# Side-chain changes in an antibody Fv modelled against a PqqD family chaperone

The starting design is an antibody Fv set against a lasso peptide biosynthesis PqqD family chaperone from Chloroflexota. All structures and binding outcomes here come from computer models of the complex, not from measurement.

Target: MITLKSSVVYNSQHVVATEVDQDVVILNSQSGKYFGLDEVGARVWELVQTPQRVEDIVETIYNEYDVDKQQCQEDLTLLLEQLQESGLVQVL

Starting design: VH: EVQLVESGGGLVQPGGSLRLSCAASEFTISKHHMSWVRQAPGKGLEWVSVILKGGLTLYADSVKGRFTISRDNSKNTLYLQMNSLRAEDTGVYYCARGKLTYIEYWGQGTLVTVSS VL: DIQMTQSPSSLSASVGDRVTITCQASQDIFRRLNWYQQKPGKAPKLLIFDASRLQTGVPSRFSASGSGTDFTFTISSLQPEDIATYYCHQGLTLLHTFGQGTRLEIK

Backbone model:
């Protein structure tokens, strides 16, 4: 379970990603599955190229986009759980 | 408004080939993810293929190796080349524009019938 | 492949009724679930994306909720023009899959 105190980073051993404009297409080379991230999700992907605390990701997105902070926390936590379950990010 | 107009459907024998076209207007197809979705008579929707704005193509297992999605940016047109057609390929084929995770706009569809 | 199962396969309801359709995914798809409406003889139309977000121009009587594997689509007060087949659709992976559809008729 990912919380605001968790630290996350992309799973460099099994991930191949390609940026297409502001979108990102990600292949988990271990599962052979393709995943897509648009706009805000692609920005989150950029942030997790280095280790990030979830609360810092939330603050960055909140400062860069016109979003409600609590909704942003909930949405980003769910997104990071999706990325972890998809094998794209790991919790440190 | 966004418009997608499919053409090229028709009657074809099993083993035959057909090329579908989808003319796009009010947007540039090379800047969007474009897909084909089909619907057998009286049945549900089945995703067929996508070409991403970066050029990556993906196919449903049921058509992989037989169908090729492509686009001609100078004509603002999406194509589906269908080879080695089978009876189970019969259906209405929709051209679609979308995001990576959902489809925003659908064409009217063109009917493909594969029958002896 | 991620399989999407809708319930019921068909239903009849009266104008003004609350209608509920469910969709179940074979694995956790988080909020990557979309709903489409296909009126008889027409192309599908996007109603709801990312589990609960209404597409521009869609009437507020349509709503949806859920995450994980269990999703619900609701029409709060059925109108005659809502005769259609409704499809759920997963967008977690780029190899998209649809539910089998739910055909809605007016009594």
């Amino acid at each position: 379970m990912i919380t605001l105190k968790s630290s996350v980073v992309y799973n460099s051993q099994h991930v191949v990603a390609t940026e297409v404009d502001q979108d990102v297409v990600i292949l988990n080379s271990q599962s052979g599955k393709y995943f897509g991230l648009d706009e805000v999700g692609a920005r989150v992907w950029e942030l997790v190229q280095t280790p990030q605390r979830v609360e810092d990701i939330v603050e960055t997105i909140y400062n860069e986009y016109d979003v409600d902070k609590q909704q942003c926390q909930e949405d980003l936590t769910l997104l990071l759980e999706q990325l972890q379950e998809s094998g794209l990010v790991q919790v440190l | 408004e966004v418009q997608l107009v499919e053409s090229g459907g028709g009657l074809v024998q099993p083993g035959g080939s057909l090329r579908l076209s989808c003319a796009a207007s009010e947007f540039t197809i090379s800047k969007h993810h474009m897909s084909w979705v089909r619907q057998a008579p009286g049945k549900g929707l089945e995703w067929v293929s996508v070409i991403l704005k970066g050029g990556l193509t993906l196919y449903a297992d049921s058509v992989k190796g037989r169908f090729t999605i492509s686009r001609d940016n100078s004509k603002n047109t999406l194509y589906l080349q269908m080879n080695s057609l089978r009876a189970e390929d019969t259906g209405v084929y929709y051209c679609a524009r979308g995001k990576l995770t959902y489809i925003e706009y659908w064409g009217q569809g063109t009917l493909v019938t594969v029958s002896s | 492949d991620i399989q999407m199962t809708q319930s019921p396969s068909s239903l009849s309801a009266s104008v003004g009724d609350r209608v509920t359709i469910t969709c179940q995914a074979s694995q956790d798809i988080f909020r990557r679930l979309n709903w489409y409406q296909q009126k008889p003889g027409k192309a599908p139309k996007l109603l709801i994306f990312d589990a609960s977000r209404l597409q521009t121009g869609v009437p507020s009587r349509f709503s949806a909720s859920g995450s994980g594997t269990d999703f619900t689509f609701t029409i709060s007060s059925l109108q005659p023009e809502d005769i259609a087949t409704y499809y759920c659709h997963q967008g977690l992976t780029l190899l998209h899959t649809f539910g089998q559809g739910t055909r809605l008729e007016i009594k």

Numbering is sequential along each chain. H: and L: mark the heavy and light chains, and unprefixed residues belong to the target.

The heavy chain covers the target's strands around V20, D23, V25 and Y34. CDR-L3 runs alongside Y34 and F35, and CDR-L1 meets a helical surface at L78, Q82 and E85. Each mutant is made from the parent, the best design so far, and compared with it.

## 1. H:K53R/L:R32F/L:T93P

H:K53 in CDR-H2 forms salt bridges with D21 and D23, L:R32 in CDR-L1 hydrogen-bonds to Q82, and L:T93 in CDR-L3 rests on F35. The predicted consequence for complex formation is a large loss. The mutant cannot be placed reliably. Proline may distort CDR-L3, but no change is tested alone.

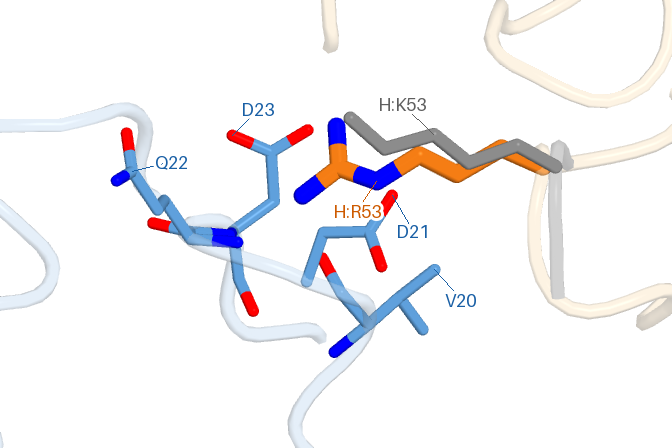
H:K53R overlaid on the parent's pose near D21 and D23, with the old side chain gray, the new one orange and target residues blue. Only one of the repeated predictions is pictured each time, with dashes for its possible hydrogen bonds; only those that persist from model to model count as bonds in the text.

## 2. H:L100K/L:T93I/L:L94R

H:L100 in CDR-H3 contacts D23, V25 and G36. L:T93 touches F35, while L:L94 lies against Y34 and F35 and pairs its backbone with Y34. Predicted affinity goes down sharply, and no dependable pose emerges. Putting charges in place of leucines on a largely nonpolar patch is a plausible cause.

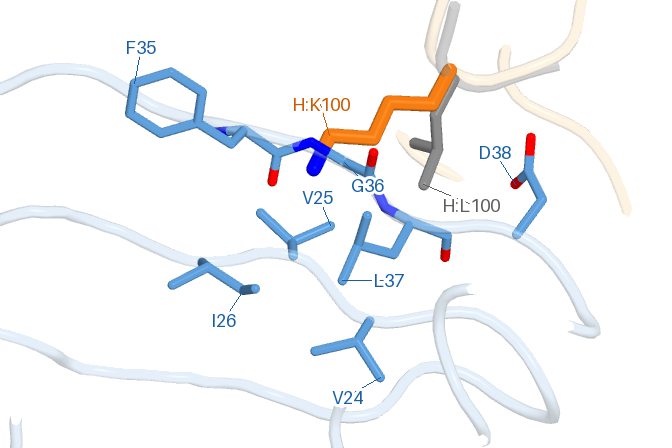
H:L100K overlaid on the parent's pose near V25, G36 and D38.

## 3. L:F30Y/L:R32Y/L:L92N

L:F30 lies against E81, Q82 and E85, L:R32 bonds to Q82, and L:L92 contacts F35 and Q82. With these changes, affinity will probably increase, and the mutant becomes the parent.

L:Y30 shifts onto L78, L79 and Q82, L:Y32 reaches L37, and L:N92 makes a backbone hydrogen bond with G36. Better nonpolar packing and extended backbone pairing may outweigh the loss of the H:H33 and H:K53 bonds to D23. The credit belongs to the set.

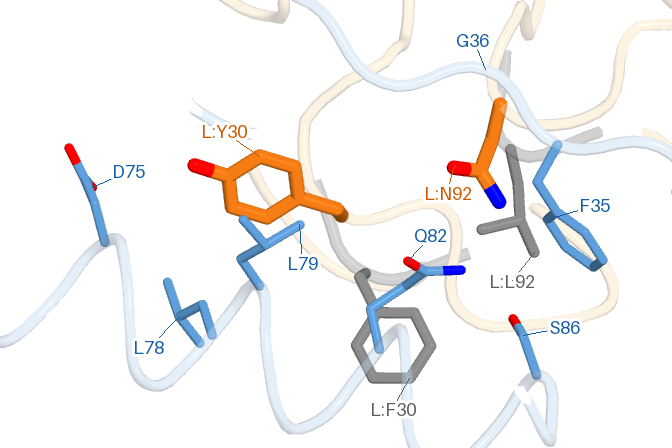
L:F30Y and L:L92N with G36, L78, L79 and Q82.

## 4. H:L58W

H:L58 in CDR-H2 sits against Y34. Following the change, the modelled complex is far less stable and has no trustworthy geometry. Tryptophan is probably too bulky for the space beside Y34.

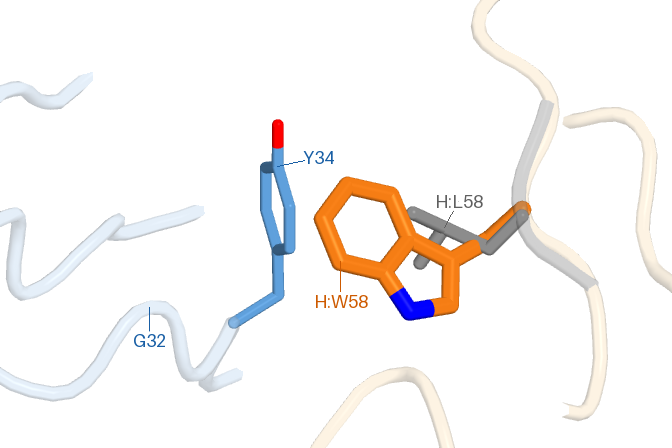
H:L58W overlaid on the parent's pose beside G32 and Y34.

## 5. L:Y30F/L:N92R

L:Y30 covers L78, L79 and Q82, and L:N92 pairs with the G36 backbone. The changes appear strongly unfavorable to predicted binding. L:F30 returns to E81, Q82 and E85, L:R92 hydrogen-bonds to S86 instead of G36, and the heavy chain regains its bonds to D23. The interface seems to slip back toward the starting arrangement despite keeping L:Y32.

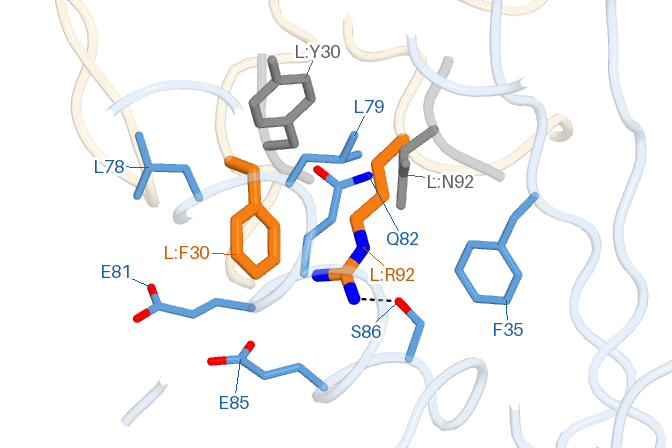
L:Y30F and L:N92R with E81, Q82, E85 and S86.

## 6. H:G54M

H:G54 in CDR-H2 only grazes V20. The computed effect on complex formation is a loss. Methionine reaches T18 and V20, but H:K53 no longer packs against D21, so the long side chain may gain its contacts by displacing a neighbor.

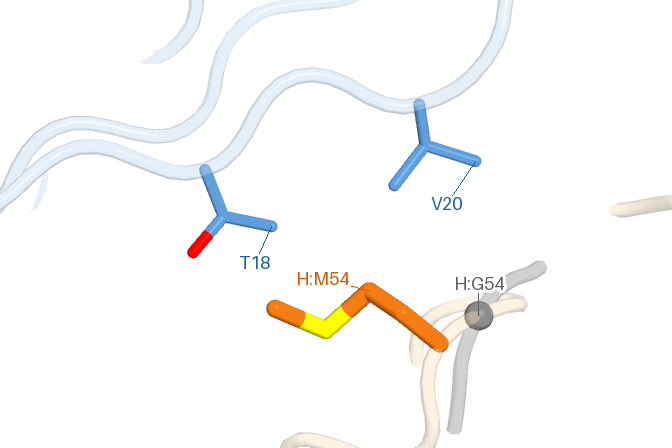
H:G54M beside T18 and V20.

## 7. L:D28N/L:R31Q

In CDR-L1, L:D28 touches Q82 near the like-charged E85, and L:R31 forms a salt bridge with D75. Predicted affinity falls steeply, and the pose becomes uncertain. Losing the salt bridge plausibly costs more than any relief of repulsion returns.

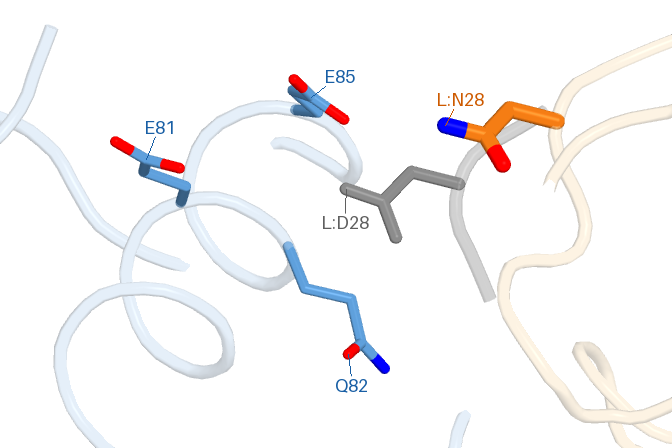
L:D28N near E81, Q82 and E85.

## 8. H:L100Y/L:Q27K

H:L100 fits against D23, V25 and G36, and L:Q27 in CDR-L1 hydrogen-bonds to K33. Affinity is expected to decrease greatly. With no reliable pose, the cause is open: tyrosine may crowd the strands, or the new lysine may repel K33.

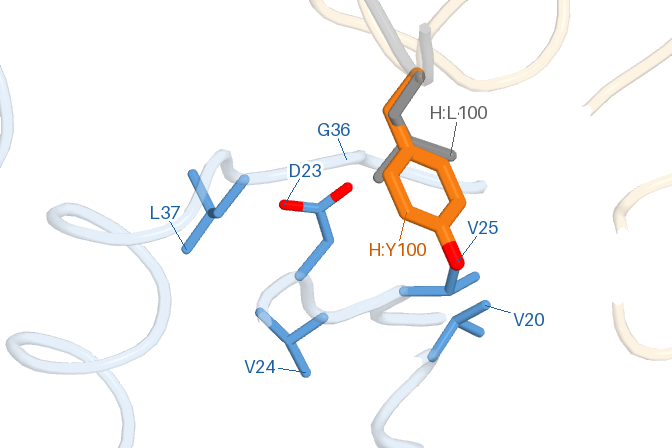
H:L100Y overlaid on the parent's pose near D23, V25 and G36.

## 9. L:L95D

L:L95 in CDR-L3 has no consistent contact with the target. After the change, the modelled complex is more stable, and L:L95D is carried forward. The aspartate forms a salt bridge with K33, as does L:D1, while L:Q27 gives up its bond to that lysine. Charge pairing at a previously idle position likely explains the gain.

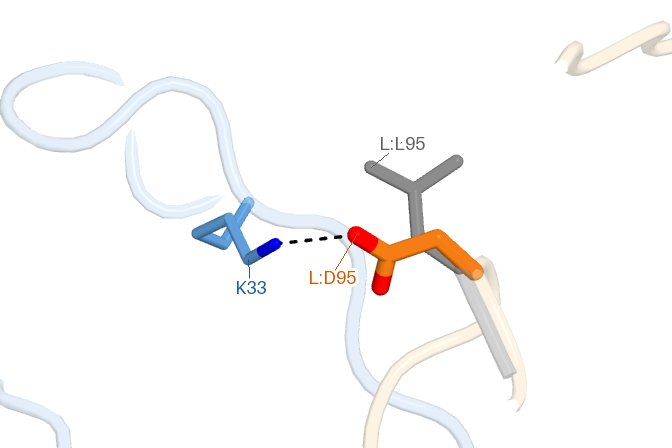
L:L95D beside K33.

## 10. H:G54T/L:T93V

H:G54 makes no lasting contact in this parent, and L:T93 rests on F35. Together the changes look favorable to predicted binding, and both are kept.

H:T54 now touches V20 and L:V93 stays on F35, although the L:D1 salt bridge and the H:L100 contact with D23 lapse. Threonine may fit where the longer methionine did not, and valine offers F35 a fully nonpolar side chain of threonine's shape. Either could account for the gain.

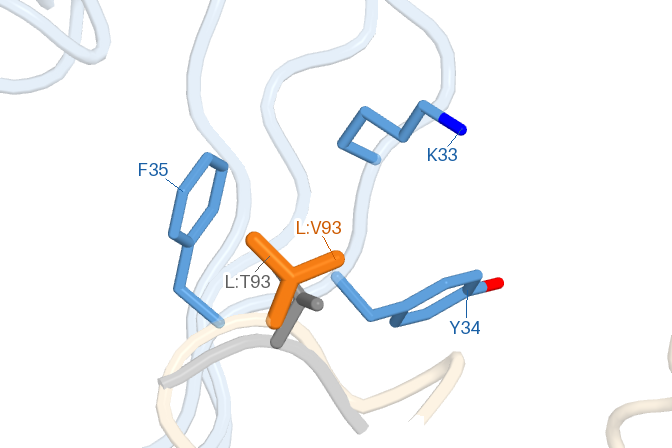
L:T93V beside K33, Y34 and F35.

## 11. L:I29R

L:I29 in CDR-L1 only brushes Q82. The predicted result for complex formation is a large loss. Arginine hardly engages Q82 either; L:D28 leaves Q82, H:K53 loosens from D21, and CDR-H3 picks up D38. These contacts do not clearly explain the loss, but the isoleucine may support the loop from within.

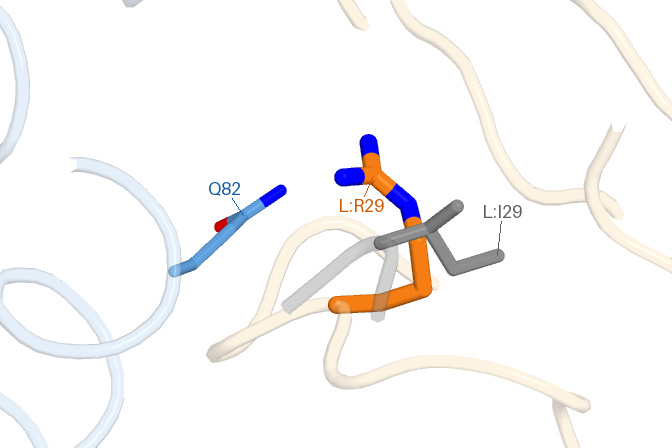
L:I29R near Q82.

## 12. H:K53R/H:L100F/L:Y32K

H:K53 contacts V20 and bridges to D21, and H:L100 lies on V25 and G36. L:Y32 rests against L37 and D38, hydrogen-bonding to the side chain and backbone of D38. Computed affinity drops sharply.

H:R53 switches to D23 and H:F100 spreads over more of the strands, but L:K32 leaves L37 and D38, and L:Y30 slides off L78 and L79. The added heavy-chain contact apparently cannot make up for the disturbed light chain.

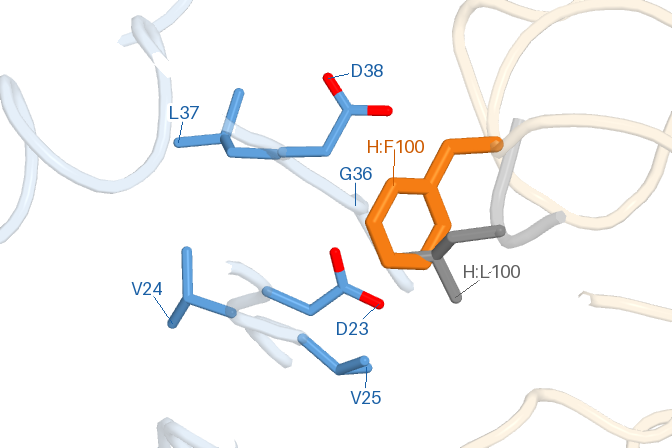
H:L100F with D23, V25, G36, L37 and D38.

## 13. L:R31H/L:Y32W/L:N92D

L:R31 pairs with D75, L:Y32 with D38, and L:N92 with Q82 and the G36 backbone. In this mutant, affinity will probably be much lower, and its placement is unresolved. Likely contributors are the loss of arginine's charge and tyrosine's hydroxyl, and a new acid facing an already acidic surface.

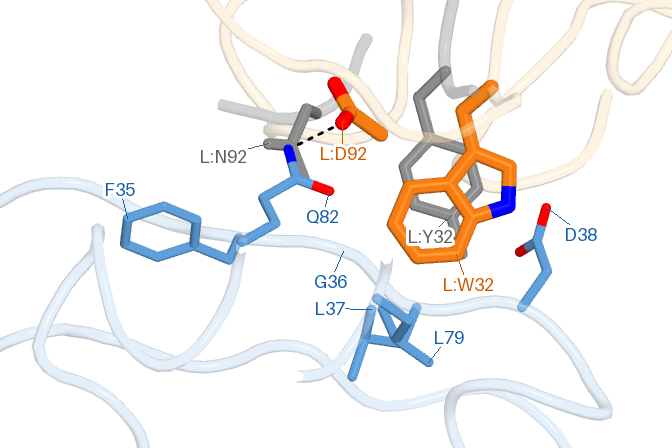
L:Y32W and L:N92D with G36, L37, D38 and Q82.

## 14. L:Y30N/L:L94H

L:Y30 lies across L78, L79 and Q82, and L:L94 contacts V25, Y34 and F35. With both replaced, the complex is predicted to be far less stable and settles into no clear pose. Each change puts a more polar group against nonpolar side chains, which may weaken both areas.

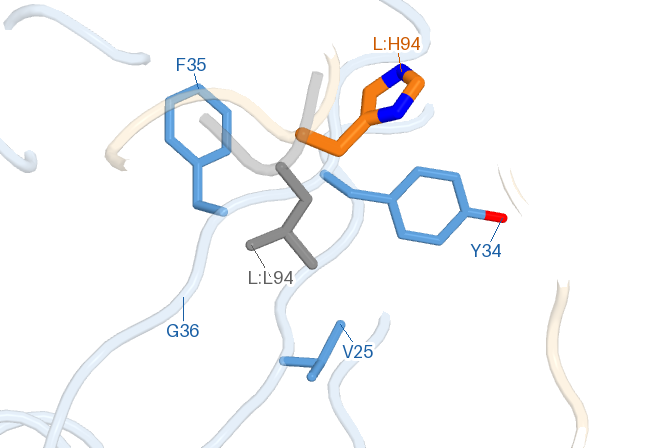
L:L94H overlaid on the parent's pose near V25, Y34 and F35.

## 15. L:Y30T

Here the tyrosine over L78, L79 and Q82 is changed alone. Its replacement seems highly unfavorable to modelled binding. Threonine keeps L79 and Q82 but loses L78, suggesting that a large ring is needed to span this helical surface.

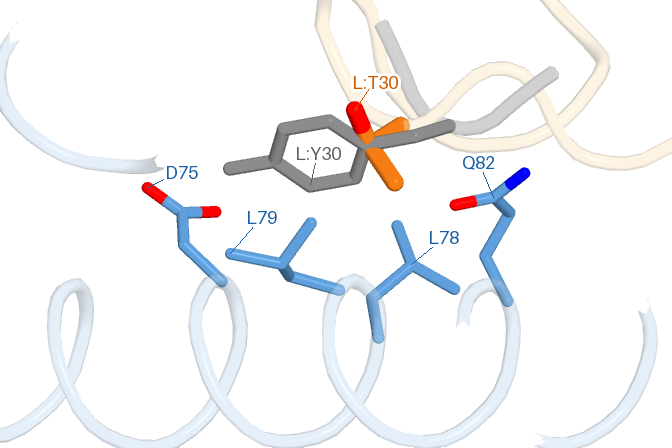
L:Y30T with D75, L78, L79 and Q82.

## 16. H:H33I/L:R31D/L:L94F

H:H33 in CDR-H1 just skims V20, L:R31 bridges to D75, and L:L94 sits among V25, Y34 and F35. The expected effect on complex formation is a large loss, with no credible pose. Aspartate could repel D75 and phenylalanine could crowd the strands, but their effects cannot be separated.

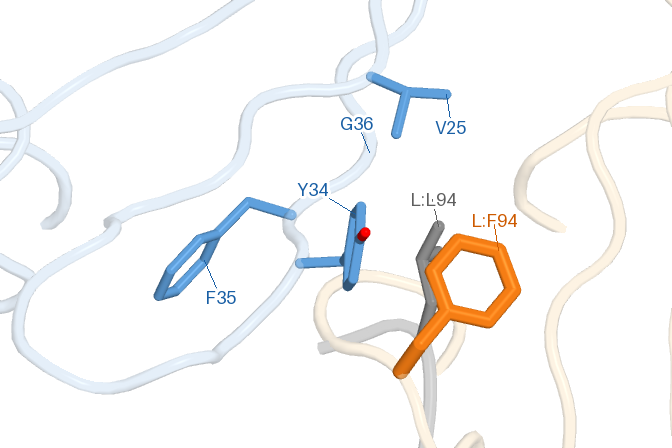
L:L94F with V25, Y34, F35 and G36.

## 17. L:R31H/L:L94M

L:R31 again starts on D75, and L:L94 on V25, Y34 and F35. Predicted affinity goes down markedly. L:M94 preserves the leucine's contacts and backbone bond and adds G36, whereas L:H31 disengages from the target. This points to the missing salt bridge, though a cost from methionine is not excluded.

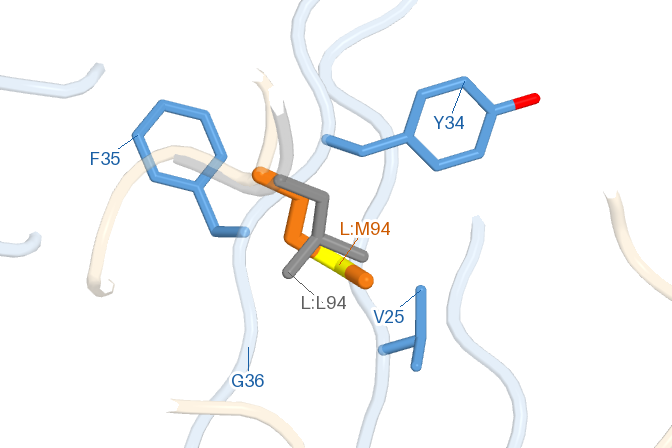
L:L94M with V25, Y34, F35 and G36.

## The resulting design

Mutant 10 is the best overall, carrying H:G54T and L:F30Y/L:R32Y/L:L92N/L:T93V/L:L95D. It is predicted to bind far better than the starting design, and its interface is modelled with confidence.

Final design: VH: EVQLVESGGGLVQPGGSLRLSCAASEFTISKHHMSWVRQAPGKGLEWVSVILKTGLTLYADSVKGRFTISRDNSKNTLYLQMNSLRAEDTGVYYCARGKLTYIEYWGQGTLVTVSS VL: DIQMTQSPSSLSASVGDRVTITCQASQDIYRYLNWYQQKPGKAPKLLIFDASRLQTGVPSRFSASGSGTDFTFTISSLQPEDIATYYCHQGNVLDHTFGQGTRLEIK

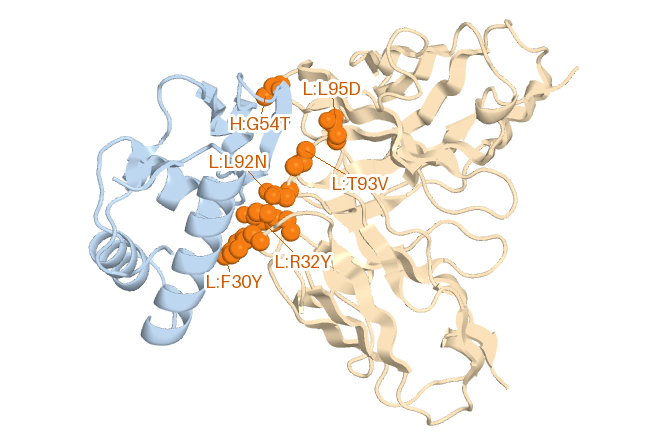
The final complex, with the target pale blue, the binder pale orange and side chains that differ from the start as orange spheres.

## What the target wants

The predictions favor moderately sized nonpolar side chains on the strands: H:L56 and H:L58 on Y34, H:L100 on V25 and G36, L:V93 on F35, and L:L94 among V25, Y34 and F35. A compact H:T54 fits by V20. CDR-L3 also pairs backbone to backbone with Y34 and G36, the latter through L:N92, which additionally bonds to Q82.

They also favor tyrosine at L:30 over L78 and L79 and at L:32 against L37 and D38, with complementary charges around this core: L:R31 for D75, H:K53 for D21 and L:D95 for K33. Only the last of these charge pairs is isolated by a single change.

Single changes argue against tryptophan at H:58, methionine at H:54, arginine at L:29 and a small residue at L:30. Combined changes suggest, less directly, that one should avoid removing the charge of L:R31 or putting charged or aromatic residues at H:100 and L:94. Extra contacts did not reliably improve predicted binding when existing ones were displaced.